# Side-chain substitutions in a minibinder against a heat shock 70 kDa protein

The target is heat shock 70 kDa protein 16-like from Mesangiospermae, possibly a single domain of it.

Target sequence: MSVVGFDIGNEDCVIAVVKQRGIDVLLNDESKRKTPAVVCFGEKQRFMGSAGAASALMNLKSTISQVKRLIGKEFSDMDVQNELKKLPFETSKGLDGGILIHLTNRGESYTCTPVQILAMLFSHLKEIIEKRLEMPISDCVIGDPIILYGLAKMCIFECCDNCWVKAFEIDA

Starting binder sequence: PRKISYEEFKIRYLGLHALSVAFTVRFEAGSMSEGEYRRKMRRFRRQLDRLKRNHPDHYERYLRENQ

Computed backbone of the complex, before any changes:
């Protein structure tokens, strides 16, 4: 049984895993402790994490970062608008009053929500963890209520028999 | 507090420690301010103390098995 601690920030995330002899920080595919919290929509494929950050300069308007700042926010709030001005991708007001992200791929435009971007990032991070541990994970502790909210709302719950990830908030 | 199994206790106990390692690495790498780090450490300690207090038999069992 592998238990992980999962800290997702605005720019990066770190994963620590419980081992028999203590707690180790999990290295990503680039042998780094931090994985960028980035999803990049390239012309033919998506690039996640470190690969997403590496591809960002060639795909500035299709590279989504800072997604944690966007989850659960009201598009019309002035504080939110001030933060959106700093980001290279375009946004608008979604049907629920939240933030809708605009992407252009192969000359076509489409949209996604911040929760959808988080789902893609989390799936990538899960793949990294399971590849490095060579086993599935089913339990993690997440210290951020925004991330827990995002995970609960979207297809990150793959509707497996028991939800493939159990997440606990540090402080209710 | 809700009754939990010993296995669930261990998951929460060990997971809290793993989380504290994760956010400490982000702090040391410059991705987290000192204020945020201190707040997260206080929350970690509070949750850990609450877990021990709410499940003393599980905690005592854990200490015996991991000494």
């Amino acid at each position: 049984m592998s238990v992980v601690g999962f800290d997702i920030g605005n720019e990066d995330c770190v994963i620590a895993v419980v081992k028999q002899r203590g707690i180790d920080v999990l290295l990503n595919d680039e042998s780094k402790r931090k994985t960028p919290a980035v999803v990049c929509f390239g012309e033919k494929q998506r690039f996640m994490g470190s690969a997403g950050a590496a591809s960002a300069l060639m795909n500035l308007k299709s590279t989504i970062s800072q997604v944690k700042r966007l989850i659960g926010k009201e598009f019309s709030d002035m504080d939110v608008q001030n933060e959106l001005k700093k980001l290279p991708f375009e946004t608008s007001k979604g049907l629920d009053g939240g933030i809708l992200i605009h992407l252009t791929n192969r000359g076509e435009s489409y949209t996604c929500t911040p929760v959808q971007i988080l789902a893609m990032l989390f799936s990538h991070l899960k793949e990294i963890i399971e590849k490095r541990l060579e086993m599935p994970i089913s339990d993690c502790v997440i210290g951020d209520p925004i991330i827990l909210y995002g995970l609960a709302k979207m297809c990150i719950f793959e509707c497996c028999d028991n939800c493939w990830v159990k997440a606990f908030e540090i402080d209710a | 507090p809700r009754k939990i199994s010993y296995e669930e206790f261990k998951i929460r106990y060990l997971g809290l420690h793993a989380l504290s390692v994760a956010f400490t690495v982000r702090f040391e790498a410059g991705s987290m301010s000192e204020g945020e780090y201190r707040r997260k450490m206080r929350r970690f300690r509070r949750q850990l103390d609450r877990l021990k207090r709410n499940h003393p038999d599980h905690y005592e069992r854990y200490l015996r098995e991991n000494q």

All structures and binding outcomes here are computed predictions, with no affinity measurements behind them.

## Helix 1 and the target's strands

The first design changes Gly15 to Phe, Leu19 to Trp and Ala22 to Val in the binder's helix 1, and Gln47 to Arg in helix 2. Gly15 grazes target Val3, Gly5 and Val141, Leu19 rests on target Asp7 and Val141, and Ala22 on target Val14. Gln47 hydrogen-bonds to the backbone of target Ile170. Predicted binding is much weaker than for the starting design, and no reliable pose emerges. The new aromatic rings may hold the helix away from the strands.

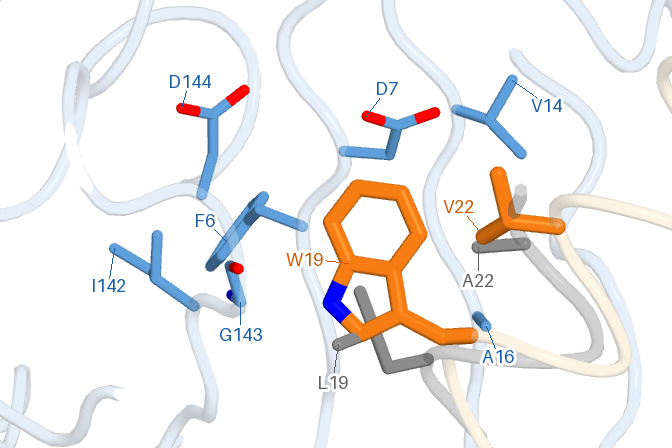
Leu19 to Trp and Ala22 to Val near target Asp7, Val14 and Gly143, with old side chains gray, new ones orange and target residues blue. Each close-up shows one of several predicted models, with close polar atoms joined by dashes; the text follows the consensus of the predictions, so the two can differ.

The second design takes Leu14 to Ile, Leu16 to Trp, Leu19 to Ala and Ala22 to Tyr. The leucines contact target Val18, Ile170 and Val141, respectively, and Ala22 meets target Val14. These substitutions greatly reduce predicted binding and leave the pose uncertain. Alanine may underfill one site while tyrosine crowds the next.

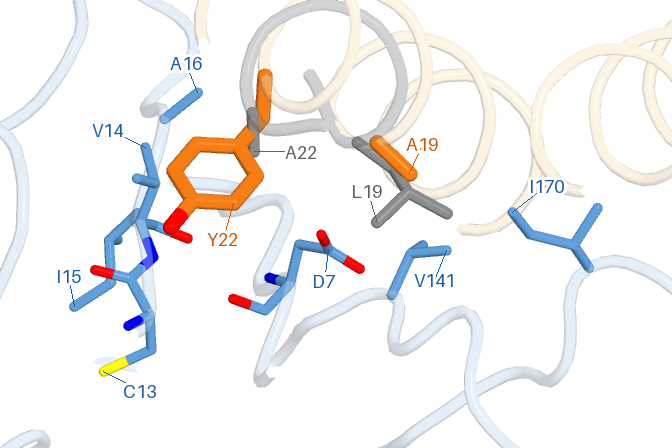
Ala22 to Tyr and Leu19 to Ala, laid onto the earlier pose near target Asp7, Val14 and Val141.

Next, Glu7 goes to Asp, Ile11 to Val and Arg26 to Ile. Glu7 brushes target Met1, Ile11 covers target Met1, Val3 and Asp139, and Arg26 forms salt bridges with target Asp7 and Asp12. Predicted binding is reduced. The pose shifts: binder Asp7 makes no lasting contact, Val11 reaches only target Val3, and Ile26 lies against target Val14, Arg33 and Lys34. Isoleucine cannot pair with the aspartates, which probably costs the helix an anchor, although the smaller Val11 may also contribute.

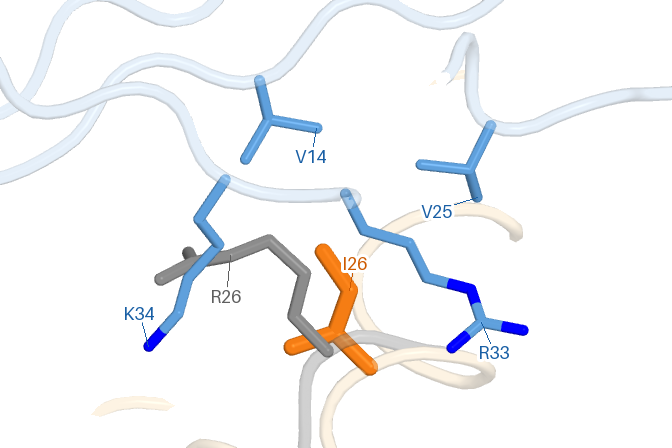
Arg26 to Ile beside target Val14, Arg33 and Lys34, with the old binder laid onto the new pose.

The fourth design combines Ile11 to Thr, Arg12 to Pro, His17 to Arg and Ala29 to Arg. Ile11 sits on the patch around target Val3, Arg12 leans on target Phe168, His17 skims target Ile23, and Ala29 touches target Lys34. Predicted binding drops sharply, with no dependable placement. Proline lacks the backbone NH that a helix uses for hydrogen bonding, and Arg29 would bring positive charge toward the target's lysine; either could be responsible.

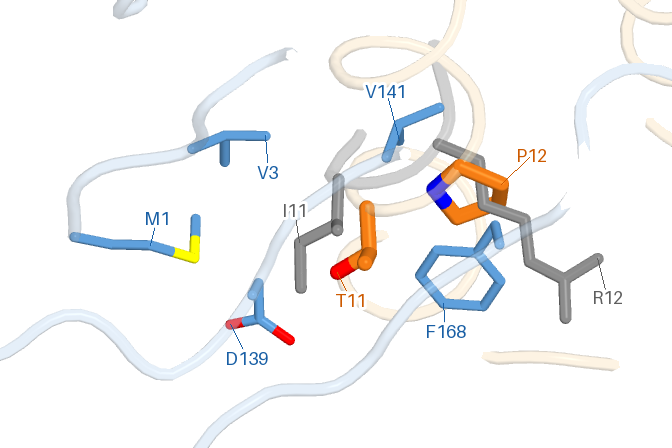
Ile11 to Thr and Arg12 to Pro, laid onto the earlier pose near target Val3, Asp139 and Phe168.

Gly15 to Ala, His17 to Asn, Ala22 to Leu and Phe23 to Tyr follow. Gly15 and His17 touch the target only lightly, while Ala22 contacts target Val14 and Phe23 target Asp7. Predicted binding is far weaker, and the complex is not modelled with confidence. Even a methyl group may be too much at position 15, or leucine may be the wrong shape at 22.

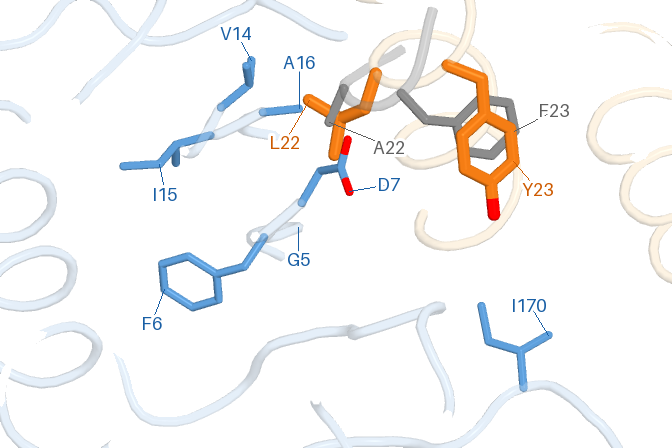
Ala22 to Leu and Phe23 to Tyr near target Asp7, Val14 and Ala16.

The sixth design makes Glu7 to Asp, Leu19 to Val and Ala29 to Ser. The old residues lie by target Met1, target Asp7 and Val141, and target Lys34, respectively. Predicted binding is improved, and this design becomes the running best, carrying all three substitutions forward.

Val19 settles on target Gly5, Val141 and Gly143, and Ser29 hydrogen-bonds to target Lys34, while binder Asp7 has no stable partner. Phe23 now reaches target Gly143, and Glu36 pairs with target Lys68, though Arg43 loses its salt bridge to target Asp171. Glycines expose the target's backbone, and compact valine plausibly fits this surface better than leucine, but its effect cannot be separated from the serine's.

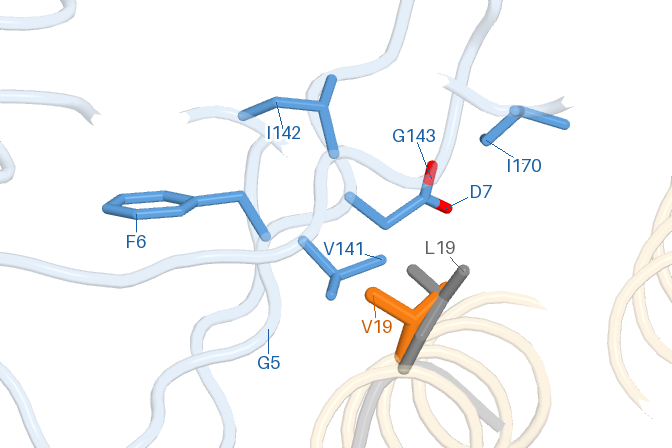
Leu19 to Val among target Gly5, Val141 and Gly143.

## The flanks of the central patch and helix 2

On this new background, Arg12 goes to Leu, Ala18 to Gln, Ala22 to Ile and Gln47 to Tyr. In that order, they contact target Phe168, Ala16, Val14, and Ile170 with Asp171. The design is predicted to diminish binding greatly and yields no trustworthy pose. Glutamine may be too long and polar for the close approach to target Ala16, though no substitution is tested alone.

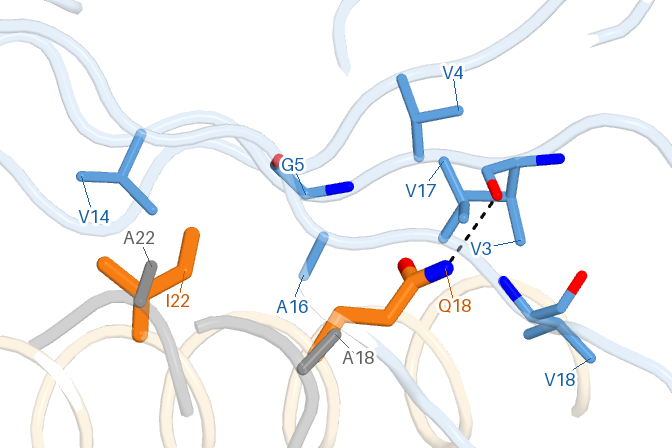
Ala18 to Gln and Ala22 to Ile near target Val14, Ala16 and Val18.

The eighth design has Ile11 to Met, Gly15 to Lys and Glu36 to Asp. Ile11 contacts target Val3, Asp139 and Phe168, Gly15 lies just above target Val3 and Val141, and Glu36 bridges to target Lys68. Predicted binding is severely reduced, without a settled pose. Lysine would put both bulk and charge against nonpolar strand residues, and the result fits the idea that position 15 has little room.

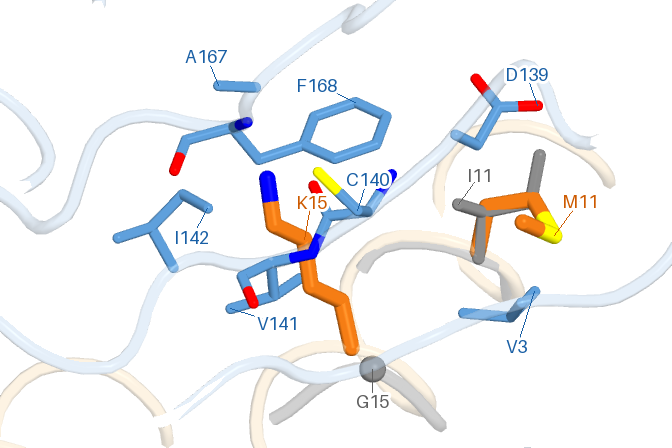
Ile11 to Met and Gly15 to Lys, laid onto the earlier pose near target Val3, Val141 and Phe168.

Then come Glu8 to Arg, Leu16 to Pro and Arg50 to Ala. Glu8 rests against target Phe168, Leu16 grazes target Val141, and Arg50 forms a salt bridge with target Asp171. Predicted binding is much weaker, and the binder cannot be placed reliably. A proline in the middle of helix 1 probably distorts the main binding element, and alanine cannot keep the salt bridge.

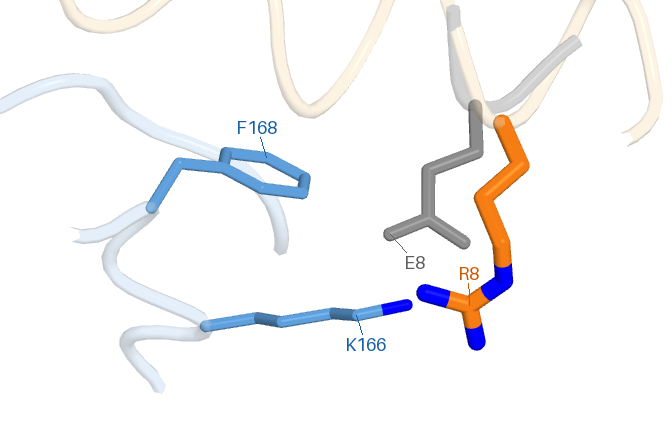
Glu8 to Arg, laid onto the earlier pose near target Lys166 and Phe168.

The tenth design changes Glu8 to Lys and Arg12 to Lys, both beside target Phe168, and Val19 to Arg, over target Gly5, Val141 and Gly143. A large loss of predicted binding follows, with the pose unresolved. The likeliest cause is the long, charged arginine in a snug site that valine occupied.

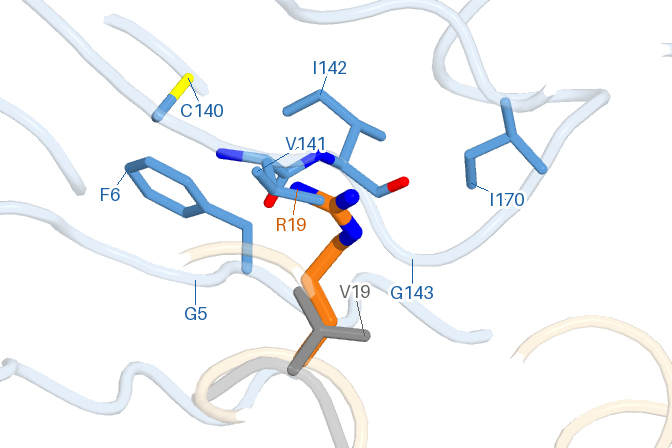
Val19 to Arg, laid onto the earlier pose near target Gly5, Val141 and Gly143.

Phe23 to Ile is next combined with Glu36 to Met, Lys40 to Glu and Arg43 to Tyr in helix 2. Phe23 contacts target Asp7 and Gly143, Glu36 pairs with target Lys68, Lys40 bridges target Asp7 and Asp144, and Arg43 lies on target Pro145 and Ile170. Predicted binding is greatly reduced. Tyr43 still meets target Pro145, but Met36 loses the salt bridge, and Ile23 and Val19 no longer reach target Gly143. Glu40 sits close to both target aspartates, so turning attraction into repulsion probably explains much of the loss.

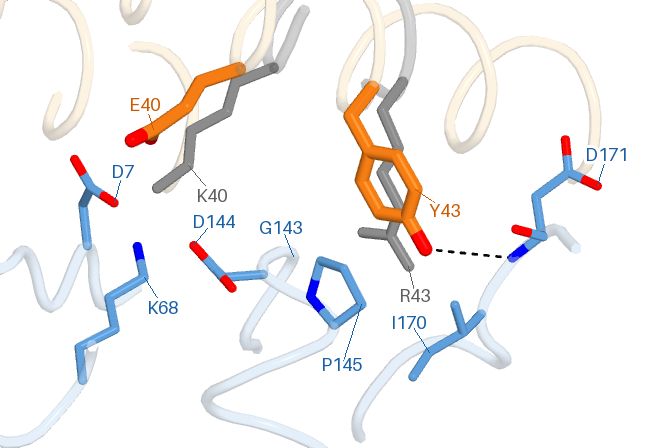
Arg43 to Tyr and Lys40 to Glu near target Asp7, Asp144 and Pro145.

The twelfth design makes Arg12 to Thr, Leu14 to Phe and Phe23 to Arg, at positions touching target Phe168, Val18, and Asp7 with Gly143, respectively. Predicted binding is weaker. Thr12 and Phe14 keep their partners, while Arg23 touches target Asp7 without forming a salt bridge. Positions 19 and 23 both lose target Gly143, and Glu36 loses target Lys68, suggesting that a flat ring supports this edge better than a flexible chain.

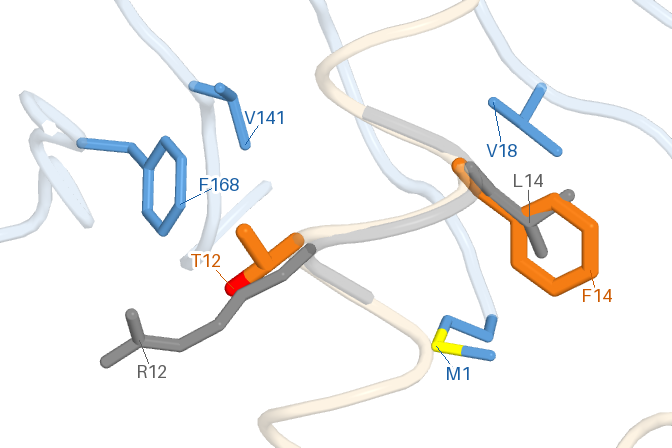
Leu14 to Phe and Arg12 to Thr near target Val18 and Phe168.

## Helix 1 and the target's loops

The next design returns Val19 to Leu and adds Thr24 to Ile, Val25 to Asp and Leu48 to Val. Val19 covers target Gly5, Val141 and Gly143, and binder Val25 contacts target Val14 and Arg33; Thr24 and Leu48 have no regular partners. This set is predicted to diminish binding substantially. Asp25 gains a salt bridge with target Arg33 but leaves target Val14, and Leu19 reaches target Phe6 and Asp7 in place of Gly143. The new charge pair apparently cannot make up for the altered packing.

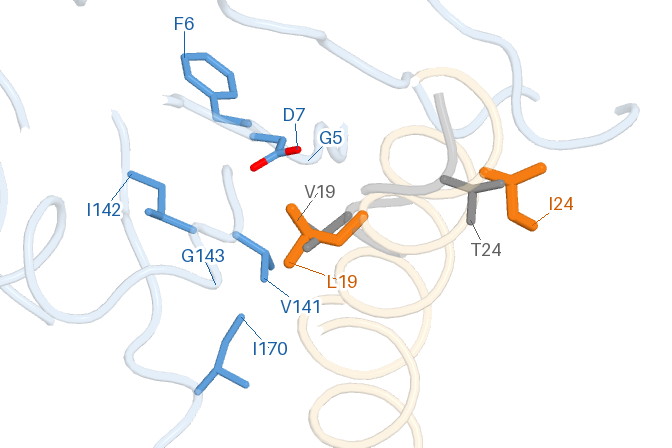
Val19 to Leu and Thr24 to Ile, with target Gly5, Asp7, Val141 and Gly143.

The fourteenth design takes Ile11 to Glu, Val19 to Ser, Val21 to Leu and Ala22 to Thr. The old side chains contact target Val3 and Asp139, Gly5 and Val141, Ala16 and Ile23, and Val14, respectively. Predicted binding is far weaker, and no convincing pose is found. Burying polar groups along this largely nonpolar face is probably costly, and Glu11 could also repel target Asp139.

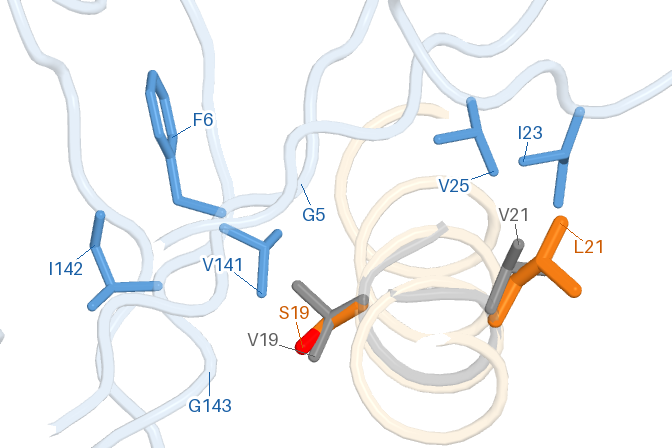
Val21 to Leu and Val19 to Ser, laid onto the earlier pose near target Ile23, Gly5 and Val141.

Ala22 to Val, Val25 to Tyr and Gln47 to Glu come next. Ala22 touches target Val14, binder Val25 meets target Val14 and Arg33, and Gln47 hydrogen-bonds to the backbone of target Asp171. Predicted binding is reduced. Val22 nevertheless extends to target Asp7 and Ala16, and Tyr25 spreads across target Val14, Val25, Arg33 and Lys34. Glu47 loses contact, perhaps repelled by target Asp171, and Ser29 loses a hydrogen bond to target Lys34. These losses may outweigh the added packing.

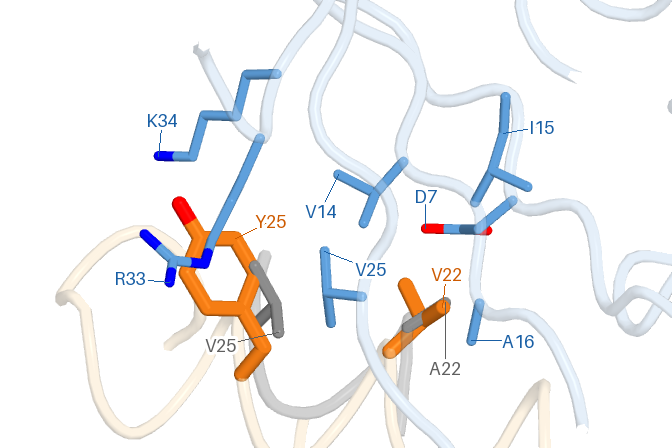
Val25 to Tyr and Ala22 to Val near target Val14, Ala16, Arg33 and Lys34.

The sixteenth design changes binder Asp7 to Arg, Ala22 to Ile, Val25 to Tyr and Ser29 to Asp. Binder Asp7 has no stable contact, positions 22 and 25 share target Val14, and Ser29 hydrogen-bonds to target Lys34. Predicted binding is stronger, so all four substitutions pass into the new running best.

Arg7 forms a salt bridge with target Asp139, and Asp29 forms one with target Lys34. Between them, Ile22 fills the space over target Phe6, Asp7, Val14, Ile15 and Ala16, while Tyr25 again covers target Val14, Val25, Arg33 and Lys34. Fuller central packing with complementary charges at both ends is a plausible explanation. Ile22 and Tyr25 each appeared earlier in designs with weaker predicted binding, so the credit belongs to the combination.

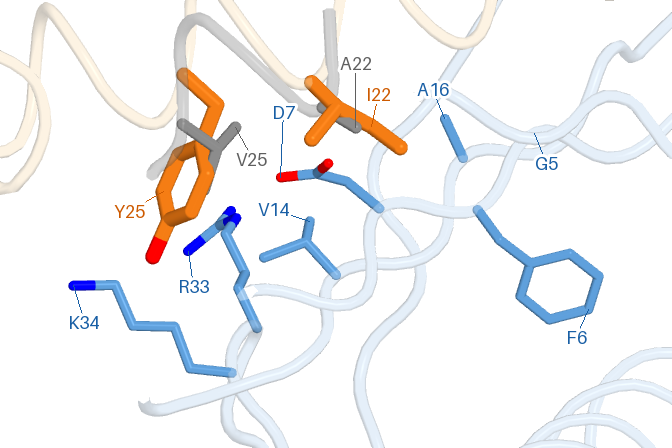
Ala22 to Ile and Val25 to Tyr against target Val14, Ala16, Arg33 and Lys34.

From there, Lys10 goes to Arg, Phe23 to Tyr and Leu63 to Lys. Lys10 now rests on target Met1 and Phe23 on target Gly143, while Leu63 in helix 3 makes no lasting contact. Predicted binding is essentially unchanged, and the running best is retained. Arg10 leaves target Met1, Tyr23 only skims target Asp7 and Gly143, and Val19 loses target Gly143. These particular contacts therefore seem dispensable, at least with a ring still at position 23.

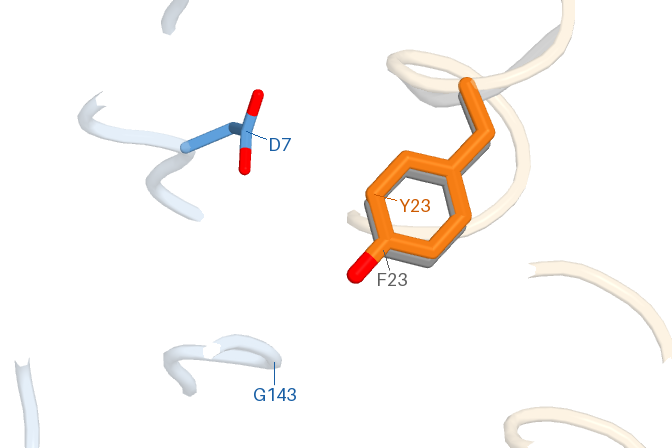
Phe23 to Tyr beside target Asp7 and Gly143.

Another design combines Arg2 to Phe, Lys10 to Arg and Phe23 to Ala. Arg2 has no regular partner, Lys10 contacts target Met1, and Phe23 contacts target Gly143. Predicted binding is weaker. Phe2 and Ala23 make no stable contacts, and Arg10 brushes target Met1 and Val3. Ala18 loses target Ala16, and Lys40 its salt bridge to target Asp144. Because Arg10 was tolerated in the preceding design, removing the ring at 23 is the likelier cause, though Phe2 is not excluded.

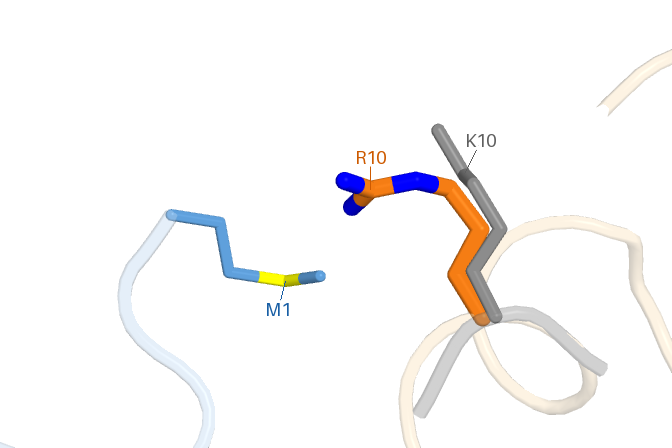
Lys10 to Arg beside target Met1.

## The interface as a whole

The sixteenth design is the best overall, with a confidently modelled interface and much stronger predicted binding than the start. Its net substitutions are Glu7 to Arg, Leu19 to Val, Ala22 to Ile, Val25 to Tyr and Ala29 to Asp.

Final binder sequence: PRKISYREFKIRYLGLHAVSVIFTYRFEDGSMSEGEYRRKMRRFRRQLDRLKRNHPDHYERYLRENQ

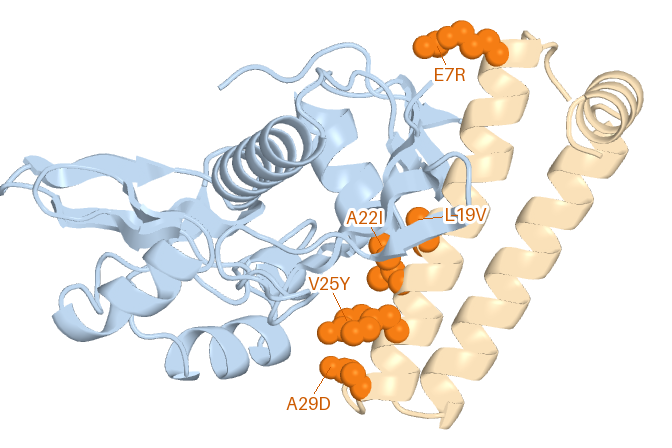
The whole final complex, with the target pale blue, the binder pale orange and side chains that differ from the start as orange spheres.

The predictions favor a helix whose nonpolar face closely matches the target's strands. Binder Ile11 and Leu14 cover the region around target Val3, and Val21 meets target Ile23. Gly15 and Ala18 stay small, while compact Val19 sits over target Gly5 and Val141. Larger side chains are accommodated farther along, with Ile22 over target Val14 and Ala16, Tyr25 reaching target Arg33 and Lys34, and an aromatic ring at 23 near target Gly143.

Around this core, the predictions favor complementary charges: binder Arg7 for target Asp139, Arg26 for target Asp7 and Asp12, Lys40 for target Asp144, and Asp29 for target Lys34. They disfavor proline in helix 1, any side chain tried at 15, bulky or polar residues at 18 and 19, and acidic residues at 40 or 47. Since every design changes several positions, these preferences remain inferences from combinations.